Nanobody design against ketohydroxyglutarate aldolase

The target is ketohydroxyglutarate aldolase from Saccharopolyspora rectivirgula.

Target sequence: MSDRVTVVVDDAQLDRIDELADRLRDAGMQVEQVLGGIGVITGVLPRERRAEVSAVVGVAGVEEERSLSLPPPDADVQ

Starting nanobody, numbered sequentially along the chain like the target: QVQLVESGGGLVQAGGSLRLSCAASGYTFSIARMGWYRQAPGKERELVAGIVLLLNITYYADSVKGRFTISRDNAKNTVYLQMNSLKPEDTAVYYCAAREYLAARKPYWGQGTQVTVSS

The two are predicted to dock like this:
Amino acid sequence: MSDRVTVVVDDAQLDRIDELADRLRDAGMQVEQVLGGIGVITGVLPRERRAEVSAVVGVAGVEEERSLSLPPPDADVQ
Amino acid sequence: QVQLVESGGGLVQAGGSLRLSCAASGYTFSIARMGWYRQAPGKERELVAGIVLLLNITYYADSVKGRFTISRDNAKNTVYLQMNSLKPEDTAVYYCAAREYLAARKPYWGQGTQVTVSS
Repeated sequence: MSDRVTVVVDDAQLDRIDELADRLRDAGMQVEQVLGGIGVITGVLPRERRAEVSAVVGVAGVEEERSLSLPPPDADVQ
Repeated sequence: QVQLVESGGGLVQAGGSLRLSCAASGYTFSIARMGWYRQAPGKERELVAGIVLLLNITYYADSVKGRFTISRDNAKNTVYLQMNSLKPEDTAVYYCAAREYLAARKPYWGQGTQVTVSS
């Protein structure tokens, strides 16, 4: 199961954010955006990789975007 | 230019609470991130808590999660750090920091405010 996440980049790594993005890819994150101006990296992350990504040097935090999953059909939210 | 003024530090007993404030003035339009760092004697300055202003995303050092809360006043360029369940190891000089959208620019730092937690 994968979650959409926003990785907050530590201040000390902002100048090298592309290198951090590469390390996140190596840790299993599907990187979608690298937003150097505000210091975040967005993408999709398997839930079992959350701890590994959080431990990557340069990661100040990992925020899960709450997914707007469609309810099961019997819940009927069009 | 941005100026940062911290307040709220002091001496408190273990288990107590303090609330730090950081008011930003000057060219605050360009600030992308604000946060709190601390430095204890003989240690490197470390992140305590921060906020990515555009996205309203908060983040915390593991050592303070569940005890400290960063917040902002939308009507003012002010961030707060509510520090609860304080421990002697939280003793440090606490610095407010602000970073502009241009990542190559150095962050702005406040003068620091001393927090001392006695046992």

All structures and changes in binding described here are predictions from a computational model, not experimental observations.

1. What does L55V/Y59V do to the starting design? Result: The predicted effect is strongly negative. Both replacements lie in the binder's CDR2 loop. In the starting design, L55 rests against target I38 and V40, while Y59 covers target V8 and A60. The variant cannot be placed reliably on the target, so its new contacts are unknown. Valine is hydrophobic but shorter than either original residue, and may not reach these nonpolar surfaces. The effects of the two replacements cannot be separated.

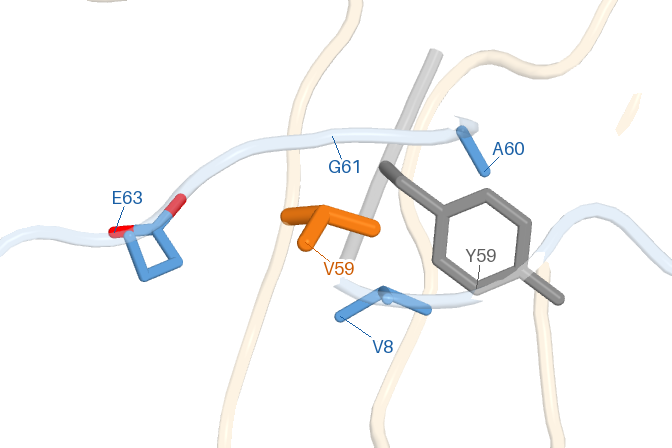
Y59V near target V8, A60, G61 and E63, with the old side chain in gray, the new one in orange and target residues in blue. Here and below, any dashes link polar atoms that lie close in one sampled model; only those that persist from model to model count as bonds in the text.

2. How does V52W/L54F compare with the starting design? Result: It comes out far behind in the prediction. In CDR2, V52 sits against target I38 and V40, whereas L54 only grazes I38. With aromatic rings at both positions, the model finds no convincing bound arrangement. Tryptophan is much larger than valine and could crowd a place where the two proteins already meet, although the phenylalanine may also contribute.

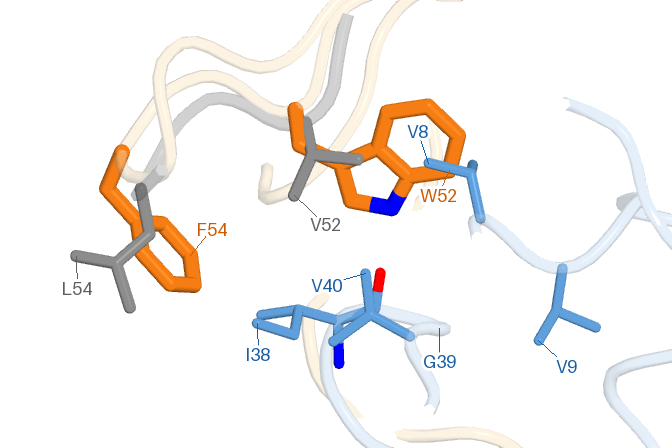
V52W/L54F laid onto the earlier design's pose, near target V8, I38 and V40.

3. What happens with V52L/Y59G in CDR2? Result: This pair is predicted to impair binding severely. Leucine keeps position 52 hydrophobic but changes the length and branching of the side chain facing target I38 and V40. Glycine removes the whole ring that Y59 lays over target V8 and A60, and makes the backbone more flexible. No dependable complex emerges. Losing the ring is a plausible cause, but leucine is not tested alone and cannot be assumed harmless.

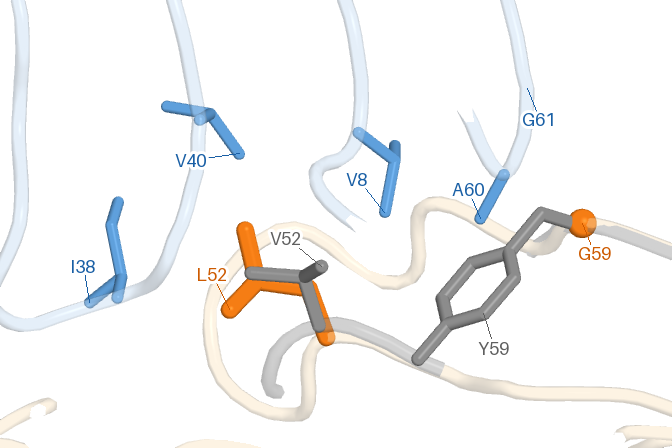
V52L/Y59G laid onto the earlier design's pose, near target V8, I38, V40 and A60.

4. How does the binder respond to L55F/Y59D? Result: The variant is predicted to be highly damaging, and its position on the target becomes uncertain. Phenylalanine puts a rigid ring where L55 meets target I38 and V40. Aspartate replaces the aromatic cover over target V8 and A60 with a short, negatively charged group. Burying a charge against nonpolar residues is usually costly, and the target is itself acidic around this site. Either replacement, or both, could account for the loss.

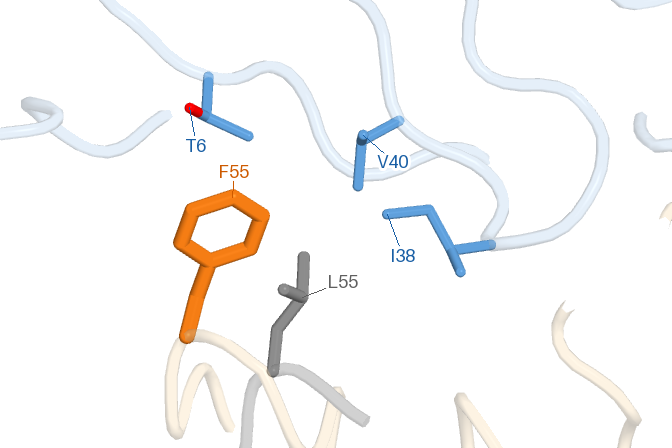
L55F near target T6, I38 and V40.

5. What is the effect of R33T/Y59I? Result: The prediction puts it far behind the starting design. R33, in the binder's CDR1, forms a salt bridge with target D11 and hydrogen bonds to the backbone of target V9, I38 and G39. Threonine is uncharged and too short to reproduce that network. Meanwhile, isoleucine offers target V8 and A60 a branched side chain in place of a flat ring. The model gives no trustworthy placement, and with two contact residues changed, neither can take the blame alone.

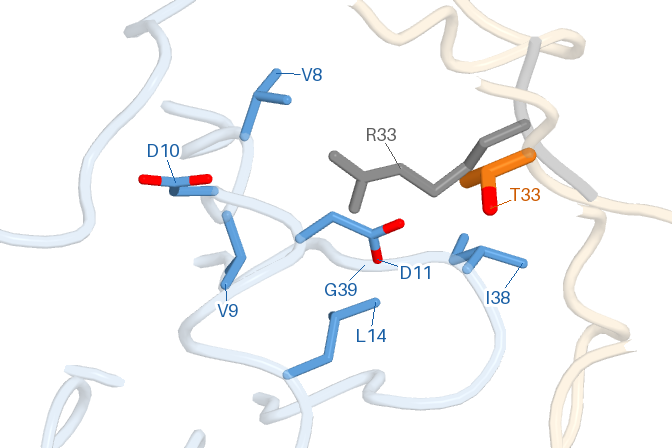
R33T near target V9, D11, I38 and G39.

6. What does R33Y do by itself? Result: Its predicted effect is negative and large, with no reliable binding arrangement remaining. Tyrosine is long and can form hydrogen bonds through its hydroxyl. However, it has no positive charge for target D11 and cannot match arginine's spread of donors toward the backbone of target V9, I38 and G39. This single replacement isolates the importance of position 33, and suggests that size and some polarity are not enough there.

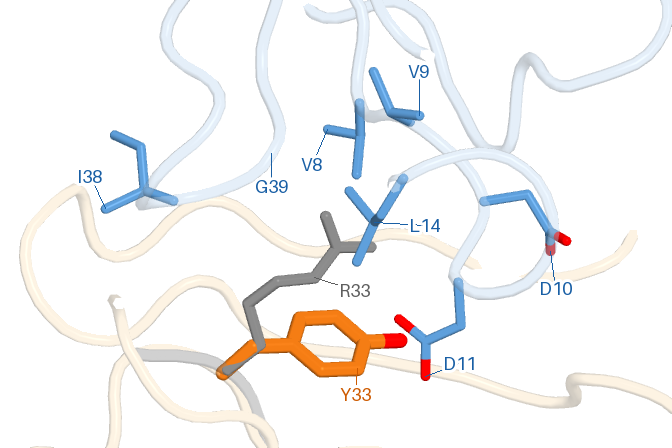
R33Y laid onto the earlier design's pose, near target V9, D11, I38 and G39.

7. How does L102E/A104I, in CDR3, fare against the starting design? Result: It is predicted to improve binding. Position 102 has no persistent contact with the target as either leucine or glutamate. A104 brushes target D15, but I104 has no consistent partner, and elsewhere binder R33 loses its hydrogen bond to the backbone of target I38. These contacts do not explain the gain. Glutamate may suit an exposed position, or isoleucine may influence the loop's shape. Both replacements are carried forward in what is now the best design so far.

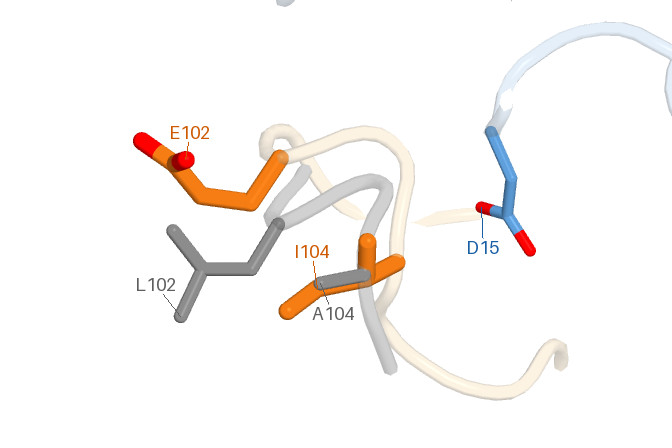
L102E/A104I, with target D15 drawn.

8. What follows from adding R99S? Result: The variant comes out behind the best design so far in the prediction. R99, in CDR3, makes a salt bridge with target D11 and lies against both D11 and L14. Serine keeps no lasting contact. Arginine seems to suit this spot because its charged tip pairs with the aspartate while its long side chain reaches the leucine on the same helix. R99 stays.

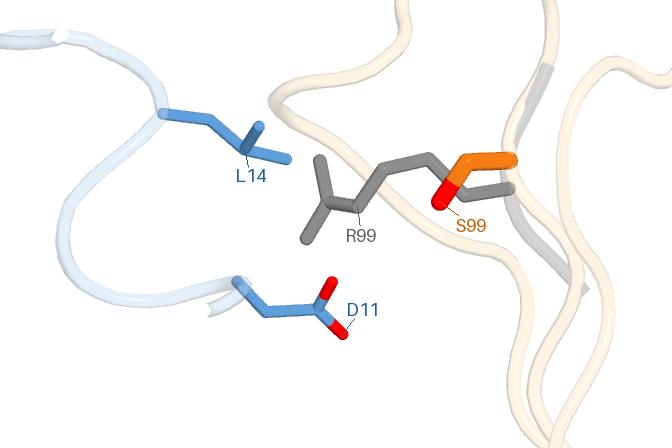
R99S near target D11 and L14.

9. What difference does Y101L make in CDR3? Result: It is predicted to be tolerated, with essentially no change. Y101 touches target G37 and I38, whereas leucine touches only G37. In the variant, however, binder I104 meets target L14 and I38, and binder R33 regains its hydrogen bond to the I38 backbone. These gains may offset the lost contact, so an aromatic ring does not appear essential here. The best design so far keeps Y101.

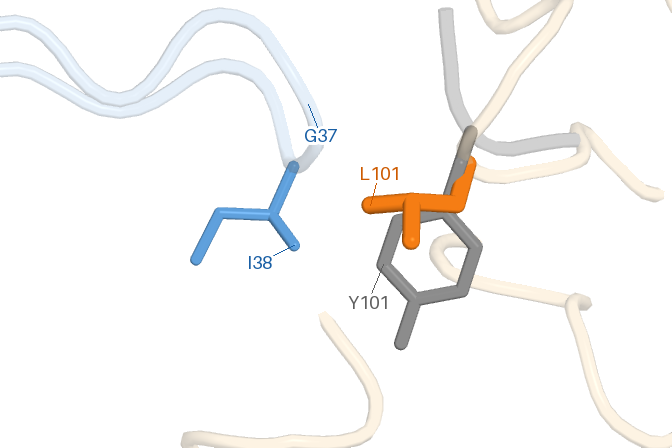
Y101L near target G37 and I38.

10. Where does R33H/I104N stand against the best design so far? Result: It is predicted to impair binding greatly, and the model cannot settle on a complex. Before the change, binder R33 bonds to the backbone of target V9 and G39, pairs with D11 and leans on L14. Histidine is shorter and mostly neutral at physiological pH, so it is unlikely to do all of this. Asparagine makes position 104 polar, though I104 has no regular target contact to lose. Given R33Y, the loss of arginine is the likelier cause, but this pair does not isolate it.

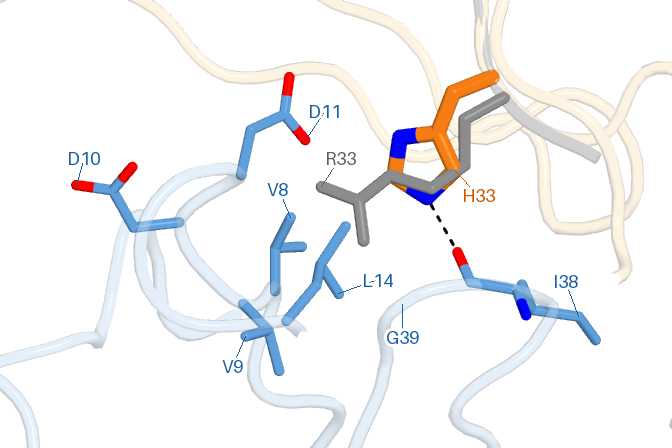
R33H near target V9, D11, L14 and G39.

11. How does A32I, in CDR1, affect the design? Result: The predicted effect is negative. Both alanine and isoleucine touch target I38, so the larger side chain gains no new partner. Elsewhere, binder R33 loses contact with target L14, and binder V52 with target V40. The added bulk may hold the surfaces apart enough to disturb these contacts. A32 is retained.

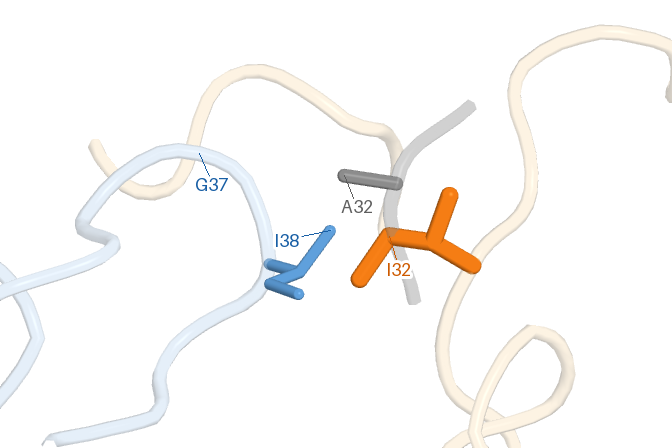
A32I near target G37 and I38.

12. What does the model make of R33L/Y101I? Result: The combination is predicted to be very damaging and has no well-defined position on the target. Leucine at 33 could offer a nonpolar surface to target L14, but it can neither pair with D11 nor donate side-chain hydrogen bonds to V9 and G39. Isoleucine replaces the binder ring beside target G37 and I38. Since Y101L is tolerated in the prediction and R33Y is not, position 33 is the main suspect, although isoleucine at 101 need not behave like leucine.

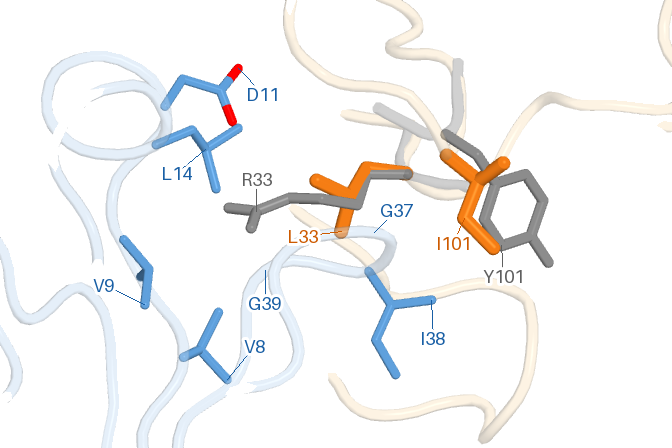
R33L/Y101I laid onto the earlier design's pose, near target V9, D11, L14, G37 and I38.

13. What happens when CDR3 carries E102L/I104G? Result: In the prediction, it falls behind the best design so far. Neither position holds a stable target contact before or after. Binder R33 recovers its hydrogen bond to the backbone of target I38, while binder Y101 loses contact with target G37. Glycine may loosen the loop, and leucine may be less suited to exposure than glutamate. The outcome supports keeping E102 and I104 without showing which matters more.

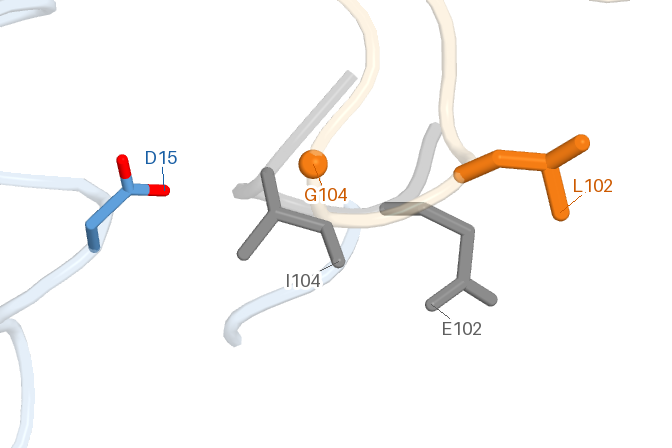
E102L/I104G, with target D15 drawn.

14. What is the effect of E100L in CDR3? Result: This replacement is predicted to be advantageous. E100 only skims target G37, and leucine makes no sustained contact of its own. The binder shifts on the target, however: framework residue Y37 now presses against target D11, binder I104 against target I38, and binder R105 against target D15. The benefit therefore seems indirect. Removing a negative charge near an acidic target may help, as may a change in how the loop sits. L100 joins E102 and I104 in the best design so far.

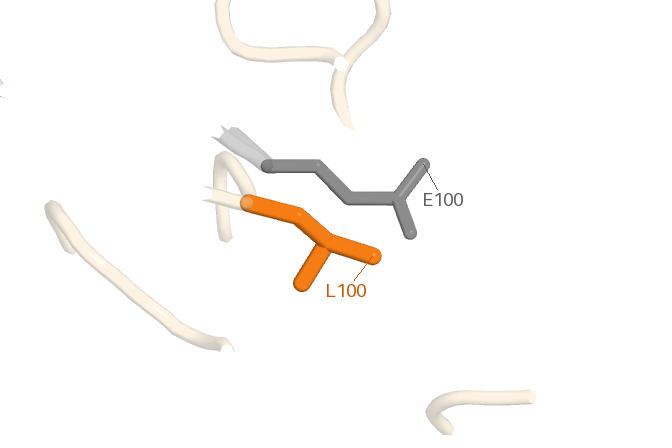
E100L, with no target residue close enough to be drawn.

15. How does R33L/Y59E perform on this background? Result: The predicted effect is severely negative, leaving no credible bound arrangement. Leucine removes the binder's salt bridge from position 33 to target D11, along with its hydrogen bonds to the backbone of target V9, I38 and G39. Glutamate puts a negative charge where Y59 covers target V8 and A60. Both changes appear poorly matched to their surroundings, and their shares of the loss are unknown.

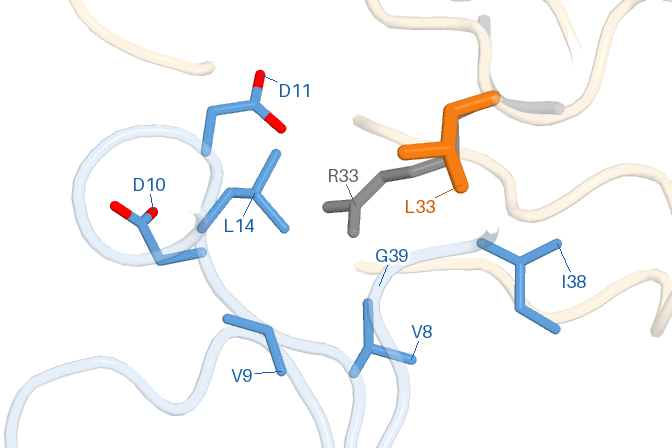
R33L laid onto the earlier design's pose, near target V9, D11, I38 and G39.

16. What does R99G do to the best design so far? Result: The variant comes out far behind in the prediction. Glycine keeps neither the salt bridge to target D11 nor the close contact with D11 and L14. Together with R99S, this points to a need for arginine's reach and charge. Added backbone flexibility might explain the larger penalty, but the two replacements are made on different backgrounds and are not directly comparable.

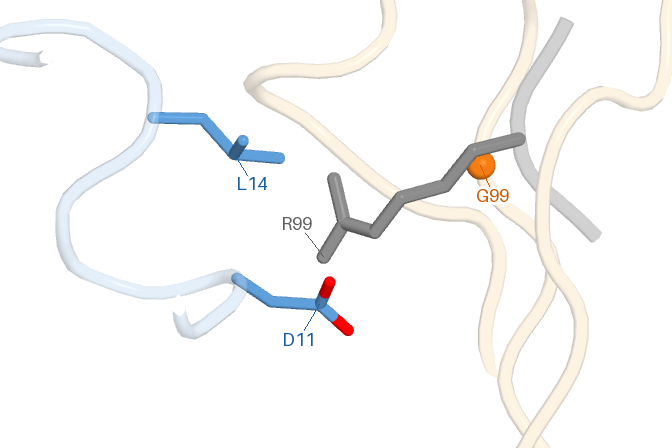
R99G near target D11 and L14.

17. How does A103N, in CDR3, compare with the best design so far? Result: It is predicted to improve binding and is kept. Neither alanine nor asparagine stays in contact with the target, so direct contacts offer no explanation. Asparagine is polar and often fits turns, and it may favor a useful loop shape.

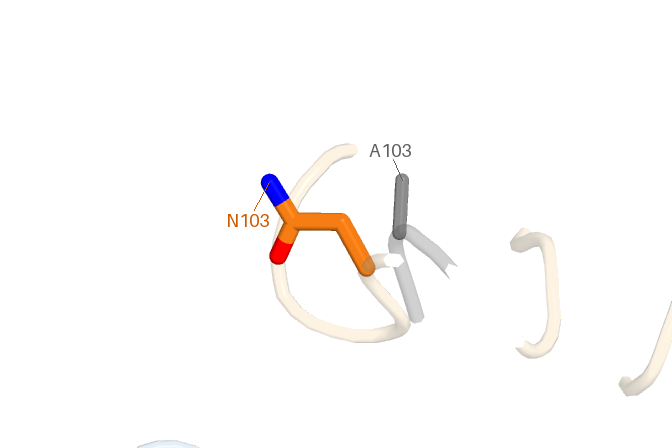
A103N, with no target residue close enough to be drawn.

The best design overall carries E100L/L102E/A103N/A104I and comes out far ahead of the starting design in the prediction, with a confidently modelled interface.

Final sequence: QVQLVESGGGLVQAGGSLRLSCAASGYTFSIARMGWYRQAPGKERELVAGIVLLLNITYYADSVKGRFTISRDNAKNTVYLQMNSLKPEDTAVYYCAARLYENIRKPYWGQGTQVTVSS

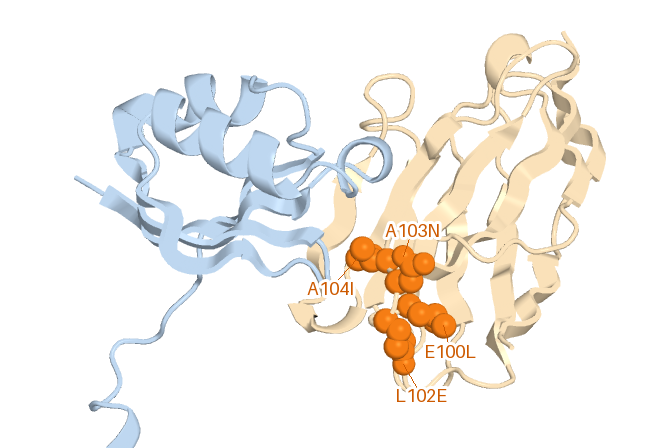
The final complex, with the target in pale blue, the binder in pale orange and the side chains that differ from the start as orange spheres.

For this target, the predictions favor a binder that surrounds D11 with complementary partners. Binder R33 and R99 both form salt bridges to it and touch target L14, and R33 also bonds to the backbone of target V9, I38 and G39. Binder Y37 and Y59 add hydrogen bonds to D11 in the final model. Both positions 33 and 99 appear to need arginine's length and positive charge, since every variant lacking either arginine is predicted to bind less well.

The neighboring nonpolar surface seems to call for a close hydrophobic fit: a small A32 against target I38, V52 and L55 against target I38 and V40, and the Y59 ring over target V8 and A60. Binder I57, never varied, meets target T6, V8 and E63. The predictions argue against extra bulk at 32. They also discourage enlarging V52, resizing L55 or giving position 59 a smaller or acidic side chain, though those changes are tested only in pairs.

The predicted gains all come from CDR3 positions with little direct contact when changed. The model favors leucine over glutamate at 100, asparagine at 103, and E102 together with I104, which ends up against target L14 and I38. Position 101 accepts tyrosine or leucine beside target G37. Overall, the predictions favor adjusting this loop while preserving R33, R99 and the hydrophobic contacts of CDR2.